Student: The target is a bacterial RelE/ParE family toxin of a type II toxin-antitoxin system.

Target: MEFIEFSHFAKNLSLLGDDDEYLDLQLHLMERPESGAVIPGSGGLRKLRWAGSGRGKRGGLRLIYYYVTAEGQILLLHLYAKNEMEDLDSQMTRQLKQLVTEHLV

Starting antibody Fv, each chain numbered sequentially: VH: QVQLVQSGAEVKKTGSSVKVSCKASGYNSTNLVYHWVRQAPGQALEWMGHFVPQYDKAKYNDKFKGRVTLTVDRSMSTAYMELSSLRSEDTAMYYCKTTLGMLDYWGQGTMVTVSS VL: DIVMTQSPDSLAVSLGERATINCKSSQSLSGYVEDKDDLTWYQQKPGQPPKLLIYWASKRASGVPDRFSGSGSGTDFTLTISSLQAEDVAVYYCQNYNPGGLTFGQGTKVEIK

This is the structural model for those sequences.
């Protein structure tokens, strides 16, 4: 599985805390690439509600990603904490959809 | 439509080693996580470990305490499980498996019989 | 480490009757993804590799008949076969995935009474 980090994800990667947590997230997506729910009207963006690998912390993370099934790629589009945003707004959704479109061309 | 084809049955003596192969086809094997699961006759399934070719990294069930070595030949799309210092209780069917999306793929199994 | 315990070890049910298999985990299975239990049910017939029935505790895999259903959350899970058929005679396993590996229950053998 190839993971491609986009700017909104990369800027917030420290929210995962350490490299072991990021590795656990990657391993999860390798085994369960379709575990995130498809966001309606987004052209296939998925939202994963990441609770963590064993810390038991409240206020989980939200990952927005796109799974490119034909190429075995995961586009890591956005990462944010639950308390920052309930759902993506339509402007952000449009921006992330555009990034996916440009990547697939 | 990943296919996993395993090597043939093995008969081994105690104290020797066995190496089971698992060839993947129908998808890019470097994107898969390979699990190895064994099942002694009439017994439950037992996870042995996994190998992640992308990171060249294995994880093992501690029960096997360094007797298991998992590798992947990326050019041949083939995963390998080697079990050393064989005992009679290692007699089992050995499976490779992987998951892609909601689809679950198992090899046909390799019977390994260990006799003194 | 997570321990998966199934009950009963074996079960005899008349054709057309309901079969119920329980799986209990030593820890909550909802720890990695919020509101998602990574609990899988497998069916295994003699001489065959396991076949996926249920994933995410309650989602039927493609091609699995409607008589199979999964339920439960946290530590307590159930596989139900609403009307047992002859082809359902098999051993059933619950399984959890986490980054630490796969954990299987000990299996439940289902037979015709």
């Amino acid at each position: 599985m190839e993971f491609i980090e986009f700017s909104h994800f990369a800027k917030n990667l420290s929210l995962l805390g350490d490299d072991d947590e990021y590795l656990d997230l990657q391993l999860h997506l390798m085994e369960r690439p379709e575990s995130g729910a498809v966001i309606p009207g987004s052209g296939g963006l998925r939202k994963l509600r990441w609770a963590g690998s064993g810390r038991g912390k409240r206020g989980g993370l939200r990952l927005i990603y796109y799974y490119v099934t034909a190429e075995g790629q995961i586009l890591l589009l956005h990462l944010y904490a639950k308390n920052e945003m309930e759902d993506l707004d339509s402007q952000m959704t449009r921006q992330l959809k555009q990034l996916v479109t440009e990547h697939l061309v | 439509q990943v296919q996993l084809v395993q090597s043939g049955a093995e008969v081994k003596k105690t104290g020797s080693s066995v190496k089971v192969s698992c060839k993947a086809s129908g998808y890019n094997s470097t994107n898969l996580v390979y699990h190895w699961v064994r099942q002694a006759p009439g017994q439950a399934l037992e996870w042995m470990g996994h190998f992640v070719p992308q990171y060249d990294k294995a994880k093992y069930n501690d029960k096997f305490k360094g007797r298991v070595t998992l590798t992947v030949d990326r050019s041949m799309s083939t995963a390998y499980m080697e079990l050393s210092s064989l005992r009679s209780e290692d007699t089992a069917m050995y499976y490779c498996k992987t998951t892609l999306g909601m689809l679950d793929y198992w090899g046909q199994g390799t019977m390994v019989t260990v006799s003194s | 480490d997570i321990v998966m315990t199934q009950s009963p070890d074996s079960l005899a049910v008349s054709l057309g009757e309901r079969a119920t298999i329980n799986c209990k985990s030593s820890q909550s299975l909802s720890g990695y993804v919020e509101d998602k239990d990574d609990l899988t049910w497998y069916q295994q017939k003699p001489g065959q590799p396991p076949k996926l029935l249920i994933y995410w505790a309650s989602k039927r895999a493609s091609g699995v008949p409607d008589r199979f259903s999964g339920s439960g959350s946290g530590t307590d899970f159930t596989l139900t076969i609403s009307s047992l058929q002859a082809e359902d005679v098999a051993v059933y396993y619950c399984q959890n995935y986490n980054p630490g590996g796969l954990t299987f229950g000990q299996g439940t053998k289902v037979e015709i009474k």

Tutor: The complexes are modeled, and the binding outcomes are predictions drawn from them, not measurements.

Student: The first mutant has HC T to N at position 30, HC G to N at position 101 and LC E to A at position 34. The original HC residues only graze the target, while LC E34 salt-bridges target R62. Is this a better binder?

Tutor: No, it is predicted to be about the same, so the start remains our reference. HC N101 gains a backbone hydrogen bond with target E31, perhaps offsetting the lost bridge.

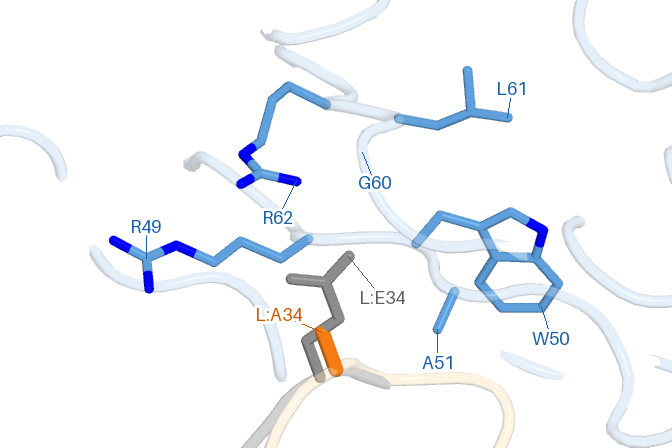
LC E to A at position 34 near target R49 and R62, with the old side chain gray, the new orange and the target blue. These views use one predicted model apiece and draw its polar contacts as dashes; only those that persist from model to model count as bonds in the text.

Student: Were the binder to carry HC Y to L at position 55 and LC Y to D at position 32, how would it fare? The first tyrosine contacts target L23 and Q26, the second target A51 through S53.

Tutor: Likely far worse than the reference. No reliable pose emerges, so contacts cannot explain why.

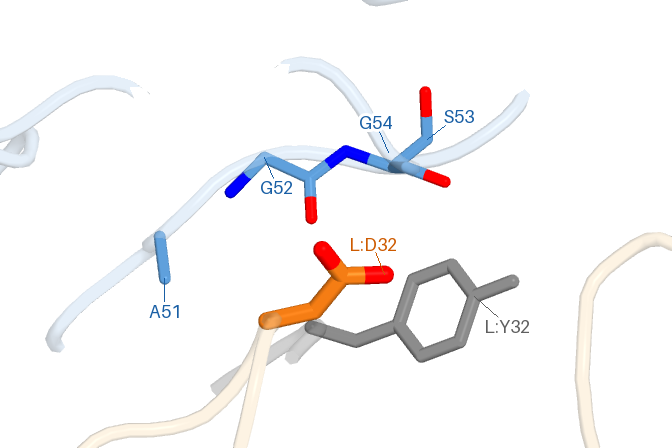
LC Y to D at position 32, overlaid on the earlier pose near target A51 through G54.

Student: Do HC G to N at position 101 and M to F at position 102 push affinity up or down? Both originals merely brush target E34.

Tutor: Up, by prediction, making this the reference. HC N101 hydrogen-bonds to the backbone of target E31 and E34, while HC F102 lies against target R32 and S35. Both plausibly fill underused space.

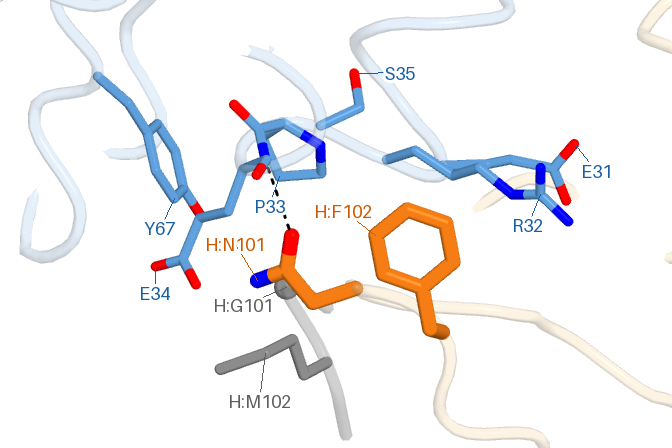
HC G to N at position 101 and M to F at position 102, beside target E31 through S35.

Student: Evaluate HC V to I at position 52, HC F to M at position 102 and LC E to A at position 34. The originals touch target L27 and M30, R32 and S35, and R49 and R62, respectively.

Tutor: It probably underperforms the reference badly. The target S35 contact and R62 bridge vanish, and HC N101 loses contacts; these losses may compound.

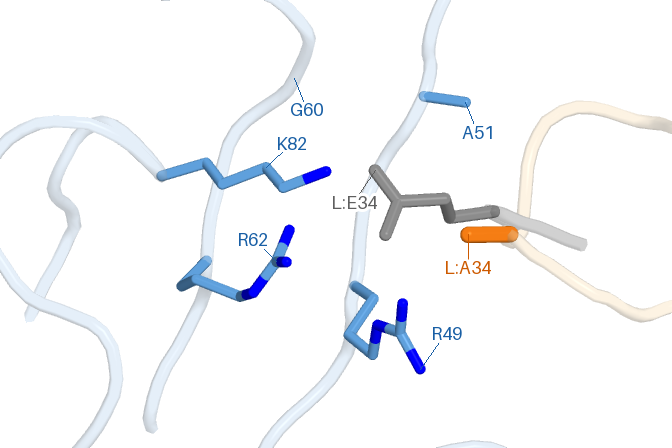
LC E to A at position 34, near target R49 and R62.

Student: Could HC T to N at position 30, HC Q to L at position 54 and LC E to P at position 34 tighten the hold? HC T30 grazes target M1, HC Q54 hydrogen-bonds to its backbone, and LC E34 pairs backbones with target R49.

Tutor: No, a looser hold is predicted. Both bonds go, along with the target R62 bridge. Leucine lacks a polar side chain and proline a backbone NH, which probably contributes.

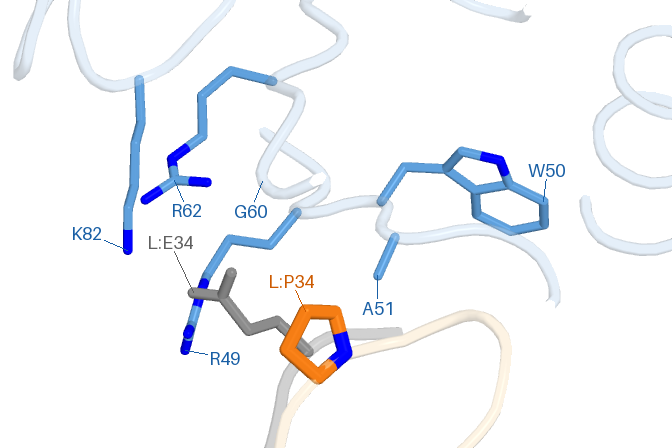
LC E to P at position 34, near target R49, W50 and R62.

Student: Take HC Q to L at position 54, HC T to V at position 99 and LC E to A at position 34, whose originals respectively bond to target M1, graze E31 and bridge R62. These edits would impair recognition. True?

Tutor: True, as modeled. HC V99 settles against target E31, but apparently cannot repay the lost hydrogen bond and salt bridge.

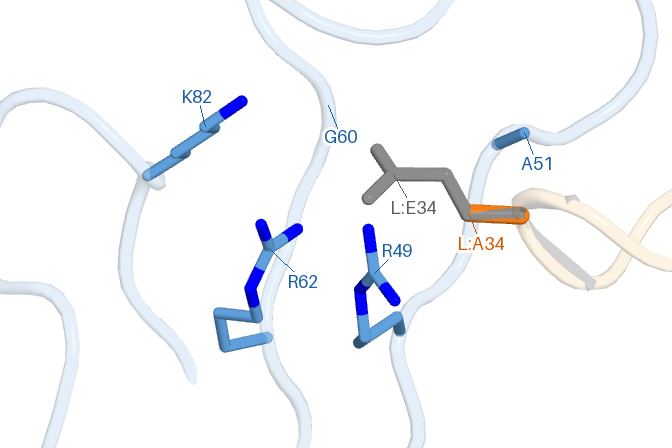
LC E to A at position 34, beside target R49 and R62.

Student: Do HC V to R at position 33, LC Y to H at position 32 and LC P to T at position 99 make a better binder? The originals meet target M30 and E31, D24 and W50 through S53, and L27 and H28, respectively.

Tutor: No, it is expected to be much the same. HC R33 bridges target E31 and both new LC residues hydrogen-bond to target D24, but HC N31 and H35 lose hydrogen bonds, possibly canceling the gains.

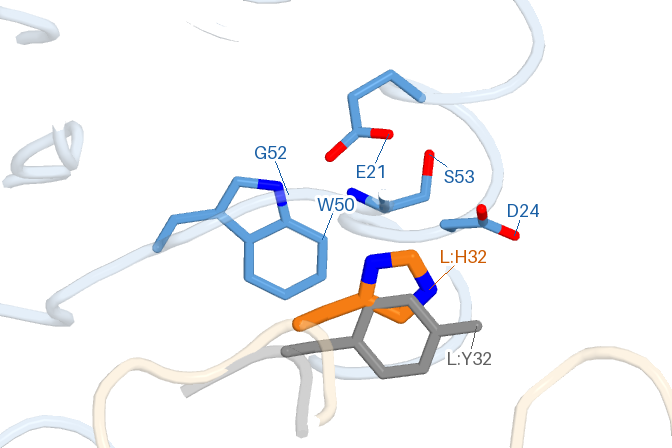
LC Y to H at position 32, near target D24, W50 and S53.

Student: How would the binder fare with HC F to Y at position 102, LC Y to F at position 32 and LC E to S at position 34? Their respective target partners include S35, W50 and R62.

Tutor: Likely worse than the reference. All those contacts disappear, as does the backbone bond with target R49, suggesting a poorly seated LC loop.

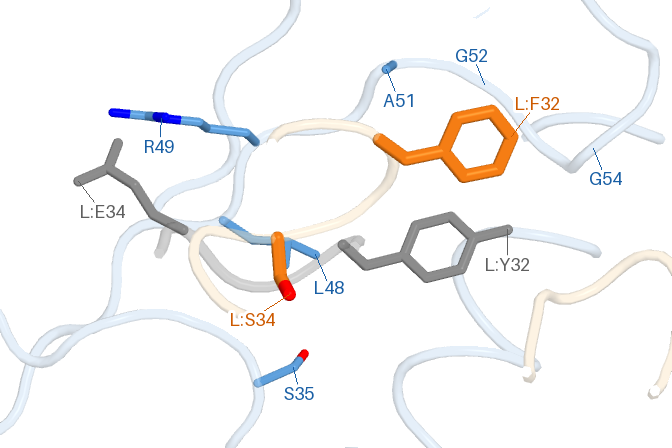
LC Y to F at position 32 and E to S at position 34 near target R49 and A51, with the old binder overlaid on the new pose.

Student: Which way does affinity move with LC E to A at position 34 and P to Y at position 99? The glutamate bridges target R62; the proline rests on target L27 and H28.

Tutor: Down, in the prediction. LC Y99 meets target R55 instead, and the bridge is gone. Either change could be responsible.

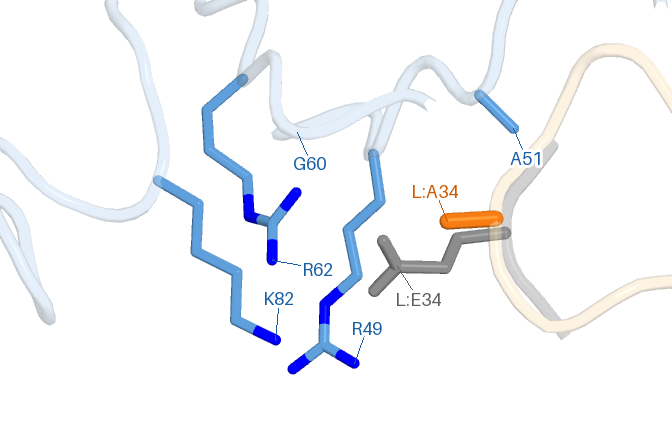
LC E to A at position 34, with target R49 and R62.

Student: Assess HC F to I at position 102, LC Y to F at position 32 and LC D to G at position 38. HC F102 touches target R32 and S35, LC Y32's partners include target D24, and LC D38 bridges target R32.

Tutor: It probably underperforms the reference. HC I102 gains a backbone bond with target E31, but losing the bridge and the target S35 and D24 contacts may outweigh that.

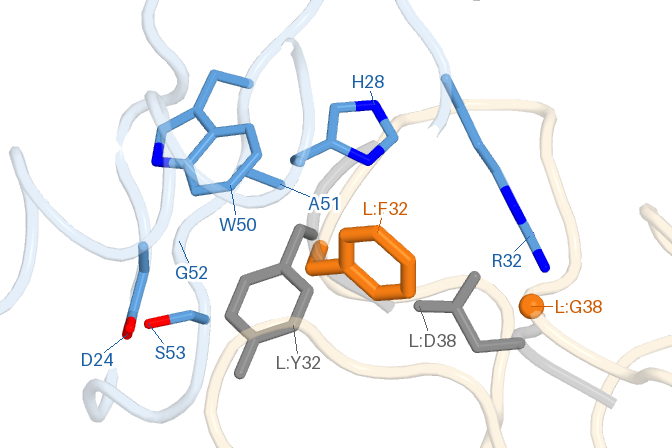
LC Y to F at position 32 and D to G at position 38, near target R32 and W50.

Student: Could HC N to T at position 31, LC P to Y at position 99 and LC G to R at position 100 strengthen the hold? The asparagine bonds to target M1, the proline touches target L27 and H28, and the glycine has no lasting partner.

Tutor: Yes, a tighter hold is predicted, and this becomes the reference. LC R100 salt-bridges target D24, while LC Y99 keeps proline's contacts and hydrogen-bonds to target H28. Matching the acidic helix with a positive charge plausibly helps, though no edit is isolated.

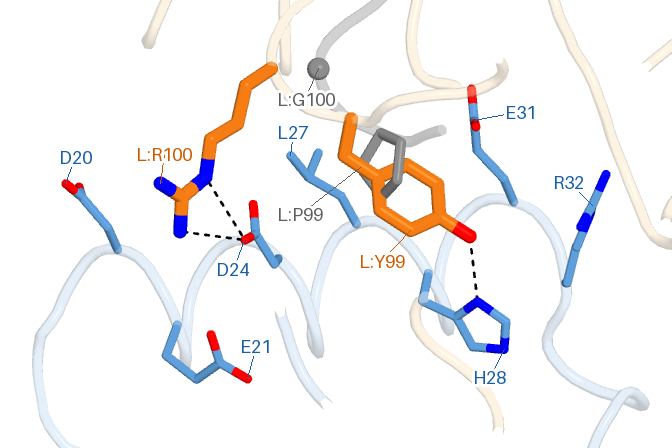
LC P to Y at position 99 and G to R at position 100, near target D24, L27 and H28.

Student: Consider HC Y to S at position 55, HC N to G at position 101 and LC Y to F at position 32. Their respective target contacts include Q26 and M30, P33 and E34, and D24. Recognition would suffer. True?

Tutor: True, by prediction. All those contacts go, although backbone pairing survives. Serine and glycine are probably too small to reach.

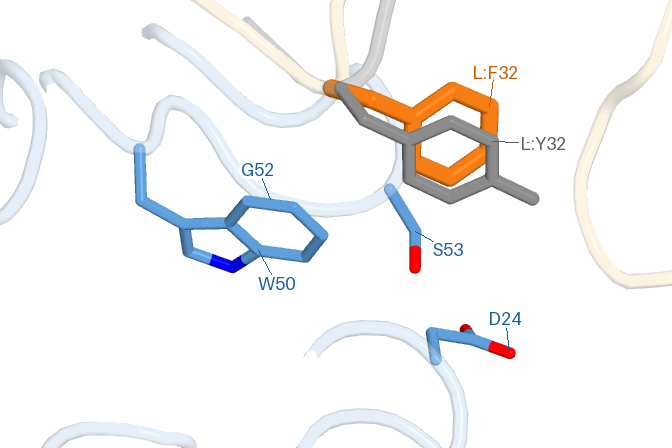
LC Y to F at position 32, near target D24 and W50.

Student: Do LC G to A at position 31, Y to F at position 32 and Y to F at position 97 improve the binder? The originals respectively graze target A51, pair with the backbone of target A51 and G52, and hydrogen-bond to target E31.

Tutor: No, it likely matches the reference, which stays. LC F32 keeps the backbone bonds and LC F97 still touches target E31, suggesting neither hydroxyl is essential.

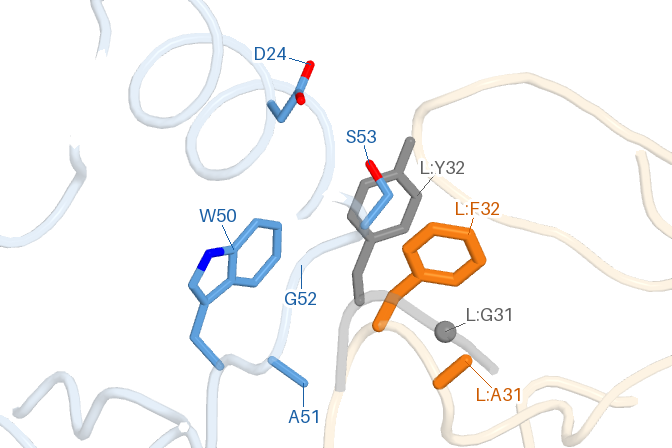
LC G to A at position 31 and Y to F at position 32, near target A51 through S53.

Student: Were it to carry HC Y to F at position 55, T to V at position 99 and L to F at position 100, how would it fare? The tyrosine bonds to target Q26 and touches M30; the others meet target E31 and P33, respectively.

Tutor: Likely better, so it becomes the reference. HC F55 nestles against target F3, L23 and Q26, while the others keep their partners. That largely nonpolar patch may suit phenylalanine, but the credit cannot be divided.

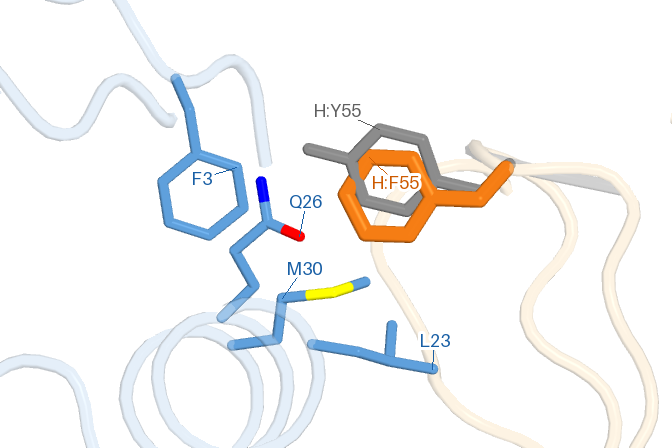
HC Y to F at position 55, near target F3, L23 and Q26.

Student: Do HC V to I at position 33, LC D to G at position 35 and LC L to Q at position 102 raise or lower affinity? The valine contacts target L27, M30 and E31, the aspartate grazes target R49, and the leucine has no consistent partner.

Tutor: They are predicted to raise it, giving a new reference. HC I33 keeps the same partners, perhaps fitting more snugly, and neither new LC residue engages steadily. The contacts leave the gain unexplained.

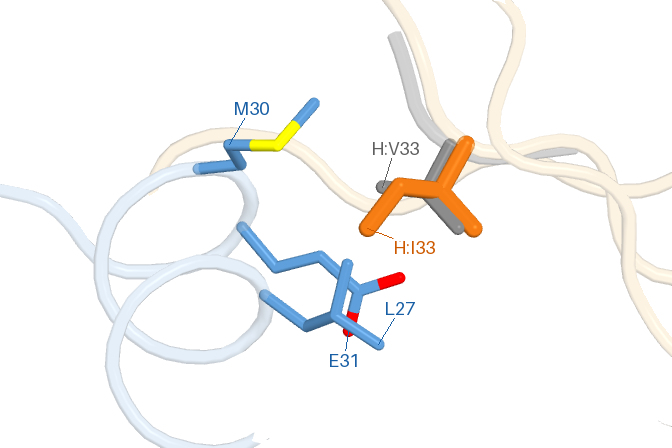
HC V to I at position 33, near target L27, M30 and E31.

Student: Which design is best overall?

Tutor: That last mutant, predicted to be far better than the start: VH: QVQLVQSGAEVKKTGSSVKVSCKASGYNSTTLIYHWVRQAPGQALEWMGHFVPQFDKAKYNDKFKGRVTLTVDRSMSTAYMELSSLRSEDTAMYYCKTVFNFLDYWGQGTMVTVSS VL: DIVMTQSPDSLAVSLGERATINCKSSQSLSGYVEGKDDLTWYQQKPGQPPKLLIYWASKRASGVPDRFSGSGSGTDFTLTISSLQAEDVAVYYCQNYNYRGQTFGQGTKVEIK

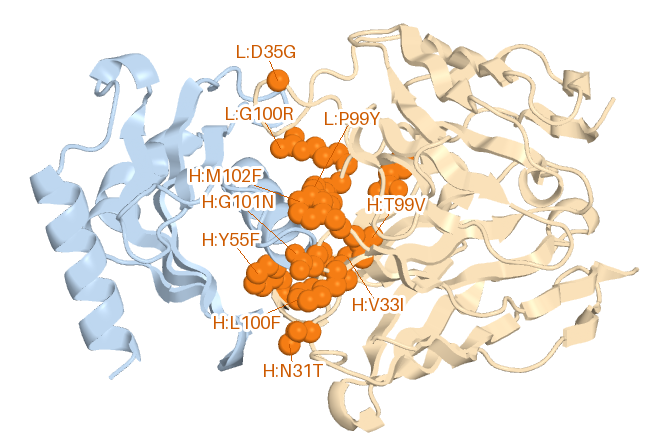
The final complex, with the target pale blue, the binder pale orange and changed side chains as orange spheres.

Student: What does this target want from a binder?

Tutor: The predictions favor nonpolar HC I33, V52 and F55 over target L23, L27 and M30, with polar HC Q54 bonding to target M1. Along target E31 through S35, they favor hydrogen-bonding HC N101 between aromatic HC F100 and F102. They also favor complementary charges, LC E34 for target R62 and LC R100 for target E21 and D24, plus rings at LC 32 and 99 and backbone pairing with target R49 and A51.

Avoid replacing LC E34, or putting leucine at HC 54, nonaromatic residues at HC 55 or aspartate at LC 32. Since the edits come in groups, each preference remains an inference.